Target: RdgB/HAM1 family non-canonical purine NTP pyrophosphatase from Candidatus Naiadarchaeales.

Target sequence: MSKTFYFATSNKGKFAEAKEKFRAAGLKLKRKPVDLLEIQDDDLVKISKISAVHLSKTFKKPFFVEDAGFFINALNGFPGPYTKYAHYHIKPKGILKLMQGKKNRSAYFVSAIVFRDGSREKVFKGICRGNVTHSAKGTKGFGFDPIFVPRGERKTFASDLSLKQRVSHRSLALKQLIKYLSKNYD

Starting minibinder sequence: MLTPKQITRLRFLRAFRRAIELPEADGSDPEIIAEAFALYAEIFAIYIGGMSPEEGERRLDEVERRR

All structures here are computed, so every effect on binding is a prediction rather than a measurement.

## Trial 1: position 16

The binder substitution p.Phe16Leu, in helix 1, ranks worse than the starting design, which remains the baseline. Phe16 rests against target Phe78 and Ile90, whereas leucine keeps only Phe78, suggesting that it is too small to span this hydrophobic patch. Binder Asp26 also loses its salt bridge to target Lys102.

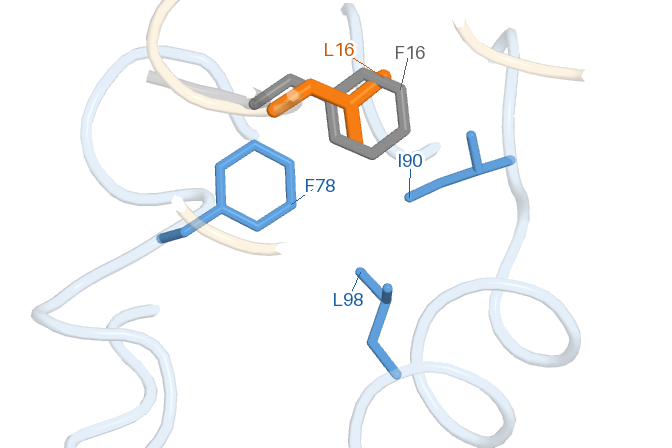
Binder p.Phe16Leu, with the old side chain in gray, the new one in orange and target Phe78, Ile90 and Leu98 in blue. These views use one predicted model apiece and draw its polar contacts as dashes; the text follows the consensus of the predictions, so the two can differ.

## Trial 2: positions 8, 16 and 19

With p.Thr8Ser, p.Phe16Met and p.Ala19Gln in helix 1, predicted binding is sharply reduced. In the baseline, Thr8 hydrogen-bonds to the backbone of target Glu38 and Gln40, while binder Phe16 and Ala19 lie against target Phe78. The variant cannot be placed reliably on the target, so its contacts offer no explanation.

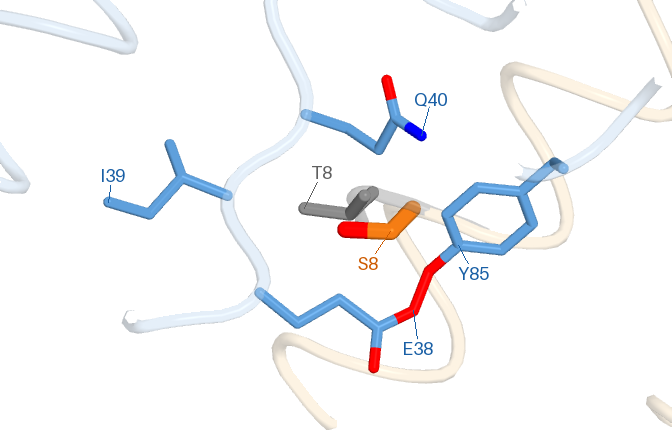
Binder p.Thr8Ser with target Glu38, Ile39, Gln40 and Tyr85.

## Trial 3: position 28

The loop substitution p.Ser28Asp is predicted to be harmless, but is not kept. Target Lys102 loses both its hydrogen bond from binder Ser28 and its salt bridge with binder Asp26. These links appear to add little, perhaps because water competes for them.

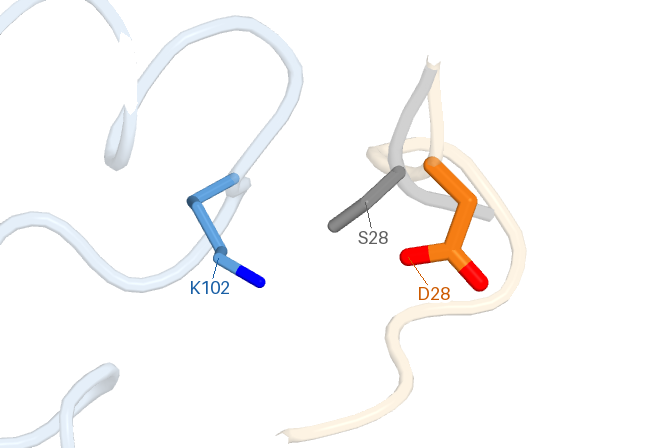
Binder p.Ser28Asp with target Lys102.

## Trial 4: positions 5, 12 and 35

Together, p.Lys5Leu, p.Phe12Met and p.Glu35Gln rank far worse. Phe12, in helix 1, nestles among target Phe78, Tyr82, Tyr85, Ala86 and Ile90, and methionine retains only the tyrosines. Binder Leu5 loosens the contact with target Glu38, and neutral Gln35 in helix 2 gives up the salt bridge to target Lys97. Lost aromatic packing is a plausible cause, although it is not isolated here.

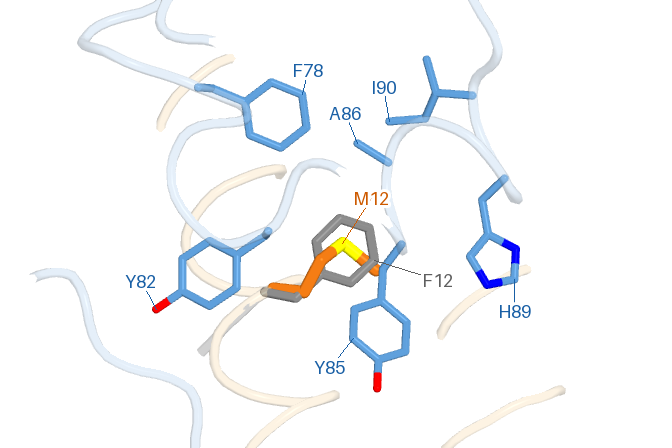
Binder p.Phe12Met with target Phe78, Tyr82, Tyr85 and Ile90.

## Trial 5: position 16

On its own, p.Phe16Met is predicted to be very harmful. Methionine still reaches target Phe78 and Ile90, so the contacts do not explain the drop. A flexible chain may be a poor replacement for a flat, rigid ring.

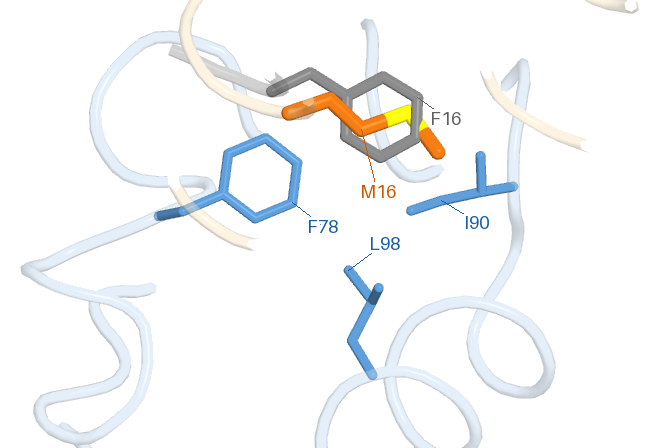
Binder p.Phe16Met with target Phe78, Ile90 and Leu98.

## Trial 6: position 43

In helix 2, p.Ile43Val reduces predicted binding. Both side chains meet target His89. Valine, one carbon smaller, may cover the ring less fully, though no contact is lost outright.

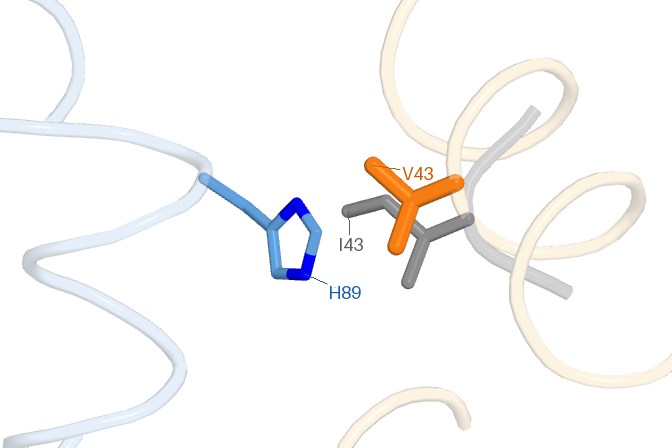
Binder p.Ile43Val with target His89.

## Trial 7: position 9

The charge reversal p.Arg9Glu, in helix 1, leaves predicted binding essentially unchanged and is not kept. The salt bridge to target Glu38 gives way to packing against target Tyr85 and a hydrogen bond with His89. Binder Tyr47 leaves target Tyr85 and switches its hydrogen bond from target His89 to Tyr88. The gains and losses may cancel.

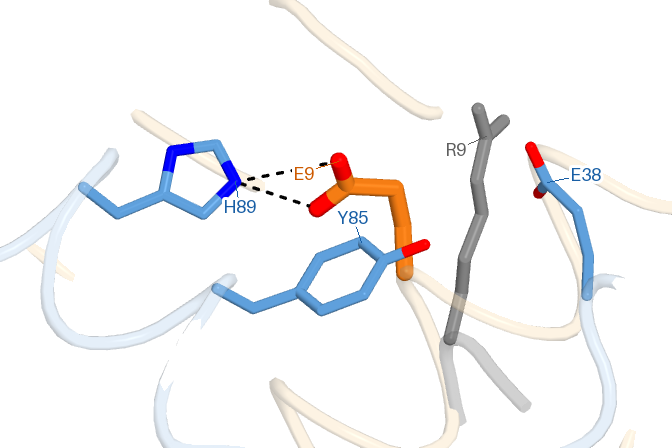
Binder p.Arg9Glu with target Glu38, Tyr85 and His89.

## Trial 8: position 22

With p.Leu22Ala, late in helix 1, predicted binding is improved. Leucine presses against target Leu75 and Asn76, while alanine only grazes that loop. The backbone of binder Arg18 gains a hydrogen bond to target Asn76, although binder Asp26 loses its salt bridge to target Lys102. Removing bulk may let the helix settle more comfortably against the loop. This variant becomes the baseline.

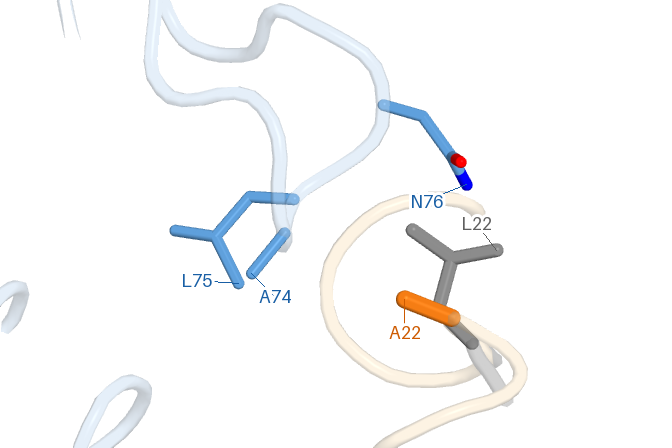
Binder p.Leu22Ala with target Ala74, Leu75 and Asn76.

## Trial 9: positions 8, 32 and 35

The combination of p.Thr8Trp, p.Ile32Tyr and p.Glu35Tyr ranks far below the new baseline. Tryptophan keeps threonine's contacts with target Gln40 and Tyr85 and adds Glu38, Ile39, Pro81 and Tyr82. In helix 2, position 32 shifts from target Gln100 to Lys97, and position 35 loses its salt bridge to that lysine. The hydrogen bond from binder Arg18 also disappears. A broader footprint at position 8 apparently cannot make up for the combined costs.

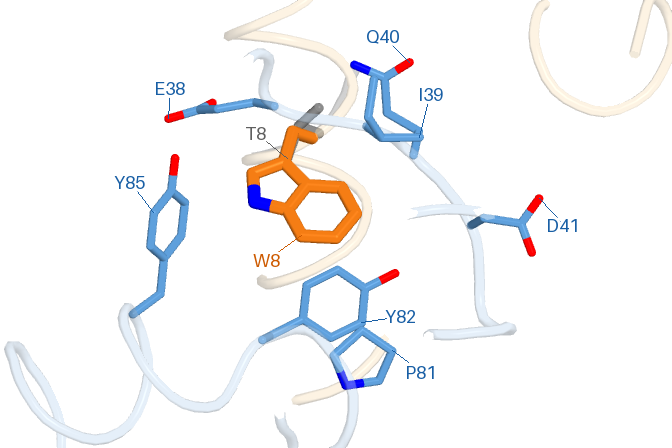
Binder p.Thr8Trp with target Glu38, Gln40, Pro81, Tyr82 and Tyr85.

## Trial 10: positions 9, 23 and 36

As a set, p.Arg9Met, p.Pro23Leu and p.Ala36Gly are predicted to be helpful. In helix 1, Pro23 only brushes target Asn76, whereas leucine fits against target Leu75, Leu98 and Lys102. Binder Arg9 skims target Tyr85 in this baseline, and methionine engages both that ring and target His89. Position 36, in helix 2, stays at the fringe of target Leu98.

Elsewhere, binder Phe12 gains target His89, binder Ala19 gains target Leu75, and binder Asp26 recovers its salt bridge. Binder Arg18 and Tyr47 lose their hydrogen bonds, and the latter leaves target Tyr85. Added hydrophobic packing probably outweighs these losses, but no single substitution can take the credit. All three join Ala22 in the baseline.

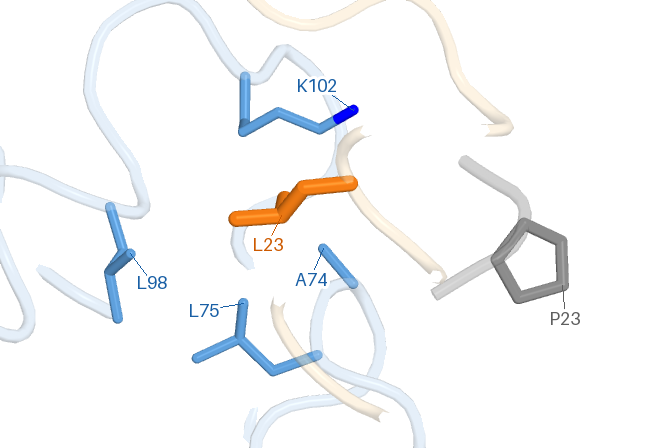
Binder p.Pro23Leu with target Leu75, Leu98 and Lys102, the old binder overlaid on the new pose.

## Trial 11: positions 19, 23 and 26

Predicted binding is greatly reduced by p.Ala19Ser, p.Leu23Arg and p.Asp26Glu together. In the baseline, Ala19 and Leu23 cover target Leu75, Phe78 and Leu98 between them, and binder Asp26 pairs with target Lys102. The variant has no dependable bound arrangement, so a mismatch between polar side chains and this greasy surface is only a possibility.

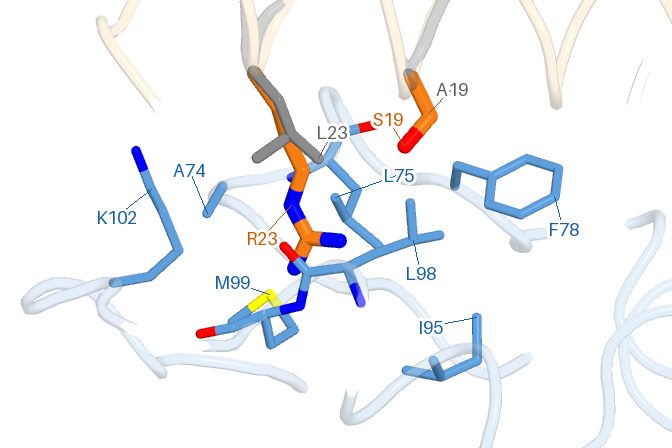
Binder p.Leu23Arg and p.Ala19Ser, overlaid on the earlier pose, with target Leu75, Phe78, Leu98 and Lys102.

## Trial 12: position 12

The p.Phe12Ile variant ranks worse. Isoleucine holds target Tyr82 and Tyr85 but loses Phe78, Ala86, His89 and Ile90, suggesting that a short, branched chain cannot fill the ring's space. New contacts from binder Phe16 to target Leu98, and from the binder Tyr47 hydroxyl to target His89, do not compensate.

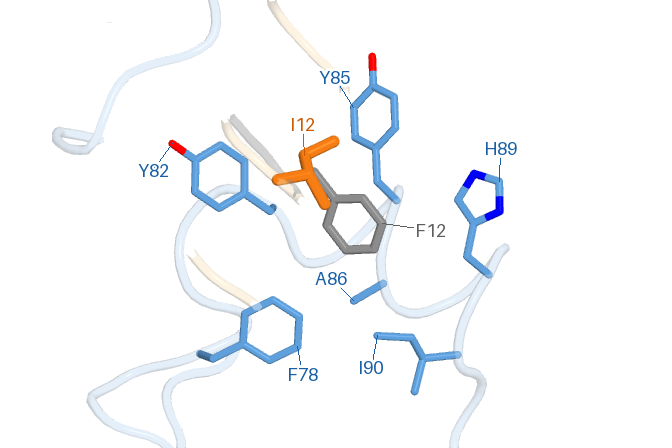
Binder p.Phe12Ile with target Phe78, Tyr82, Tyr85, His89 and Ile90.

## Trial 13: position 22

After p.Ala22Thr, predicted binding is about the same. Threonine makes fuller contact with target Asn76 than alanine does, without evident benefit, so Ala22 stays in the baseline.

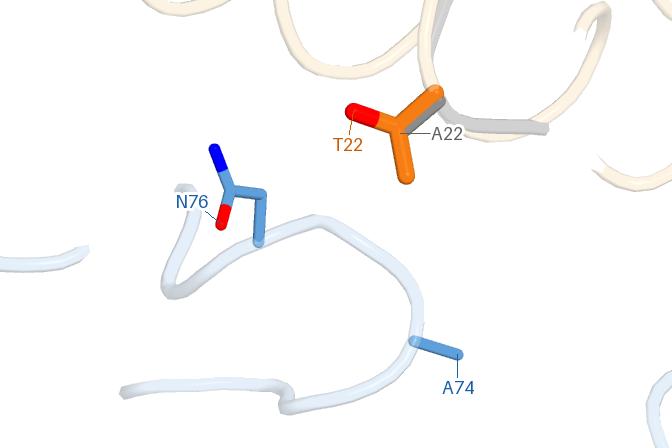
Binder p.Ala22Thr with target Ala74 and Asn76.

## Trial 14: position 15

In helix 1, p.Ala15Ile is predicted to be harmless. Either residue sits against target Phe78 and Tyr82, so there seems to be room for extra bulk but no reward for it. The baseline keeps alanine.

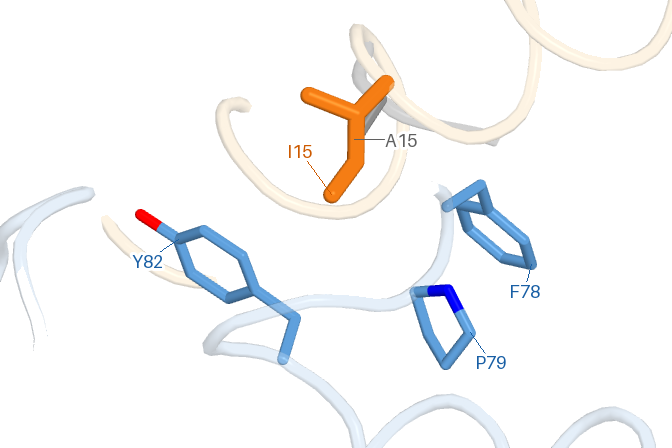
Binder p.Ala15Ile with target Phe78, Pro79 and Tyr82.

## Trial 15: positions 16, 39 and 43

Combining p.Phe16Asn, p.Leu39Asp and p.Ile43Lys reduces predicted binding. Target Ile90 loses contact with both position 16 in helix 1 and position 39 in helix 2. Binder Asn16 still meets target Phe78, and binder Lys43 meets target His89. Uncovering a hydrophobic residue probably costs more than is gained elsewhere, including new hydrogen bonds from binder Ser28 and Arg67.

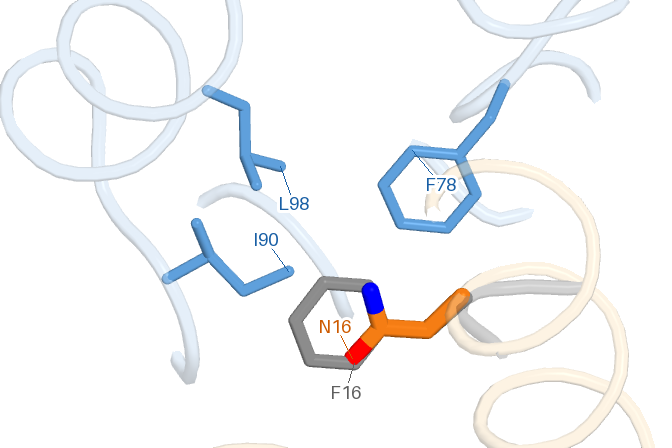
Binder p.Phe16Asn with target Phe78, Ile90 and Leu98.

## Trial 16: positions 19, 23 and 35

A variant carrying p.Ala19Trp, p.Leu23Arg and p.Glu35Tyr ranks far worse. Its placement is too uncertain to assign contacts. Judging from the baseline, tryptophan may crowd target Leu75 and Phe78, arginine would bring like charge near target Lys102, and tyrosine cannot keep the salt bridge to target Lys97.

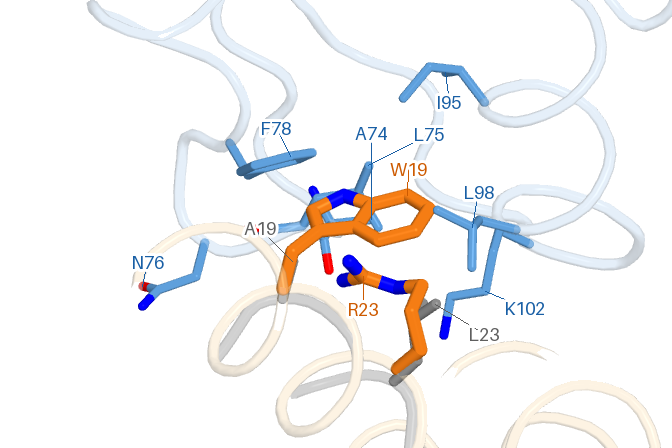
Binder p.Ala19Trp and p.Leu23Arg, overlaid on the earlier pose, with target Leu75, Phe78, Leu98 and Lys102.

## Trial 17: positions 12, 15 and 39

Jointly, p.Phe12Ile, p.Ala15Trp and p.Leu39Asn are predicted to be very harmful. Ile12 again keeps only target Tyr82 and Tyr85, and binder Asn39 scarcely reaches target Ile90. Tryptophan spreads over target Asp42 and Gly77 through Tyr82, while binder Thr8 and Met9 lose target Tyr85 and His89, respectively. The drop exceeds that of p.Phe12Ile alone, implying a further cost from one or both companions.

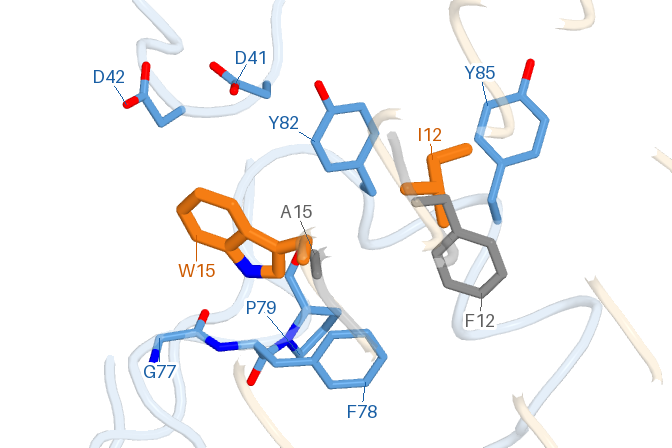
Binder p.Ala15Trp and p.Phe12Ile with target Asp42, Phe78, Tyr82 and Tyr85.

## Trial 18: positions 8, 28 and 41

With p.Thr8Ser, p.Ser28Thr and p.Ala41Arg, predicted binding is effectively unchanged, and none is kept. Binder Ser8 retains target Gln40 and trades contact with target Tyr85 for a hydrogen bond to the target Glu38 backbone. Binder Thr28 gains a hydrogen bond to target Lys102, while binder Ile32 loses target Gln100. Position 41, in helix 2, has no lasting target contact either way. These small exchanges seem to balance.

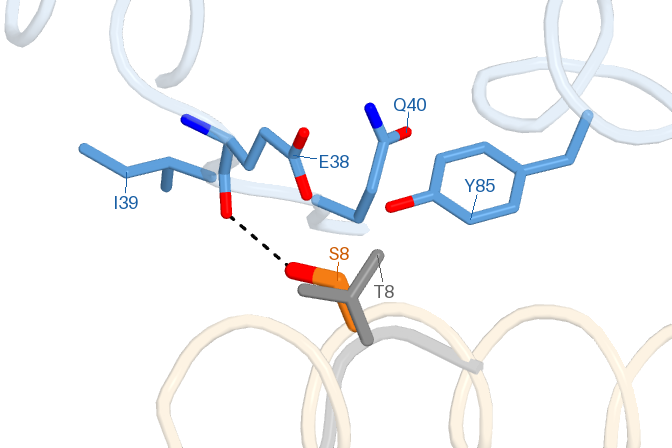
Binder p.Thr8Ser with target Glu38, Ile39, Gln40 and Tyr85.

## Final design

The best design comes from trial 10. It carries p.Arg9Met, p.Leu22Ala, p.Pro23Leu and p.Ala36Gly, ranks far better than the start, and has a confidently predicted interface.

Final sequence: MLTPKQITMLRFLRAFRRAIEALEADGSDPEIIAEGFALYAEIFAIYIGGMSPEEGERRLDEVERRR

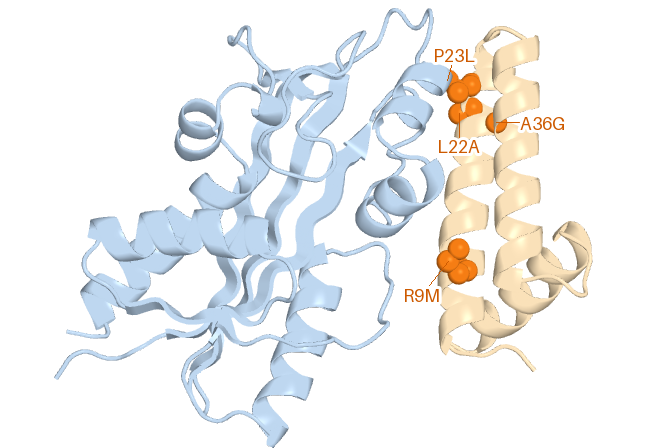
The final complex, with the target in pale blue, the binder in pale orange and side chains that differ from the start as orange spheres.

## What this target wants

The predictions favor phenylalanine at binder positions 12 and 16, set into the surface formed by target Phe78, Tyr82, Tyr85, His89 and Ile90. Even the hydrophobic replacements tried there rank worse. Helix 2 supports this core with Leu39 against target Ile90, and at position 43 isoleucine is preferred to valine against target His89.

Along helix 1, the favored pattern is a small residue at 22, with alanine and threonine comparable, and hydrophobic Met9, Ala19 and Leu23, although the evidence for those three comes from combined substitutions. Position 15 accepts alanine or isoleucine. Binder Glu35 may be worth keeping opposite target Lys97, but it is never changed alone. Polar contacts from binder positions 8, 9 and 28 appear exchangeable.

The predictions argue against removing either core ring and, less directly, against polar or charged residues at 19, 23 and 39 or tryptophan at 8, 15 and 19. A close hydrophobic fit appears to matter more than touching additional target residues.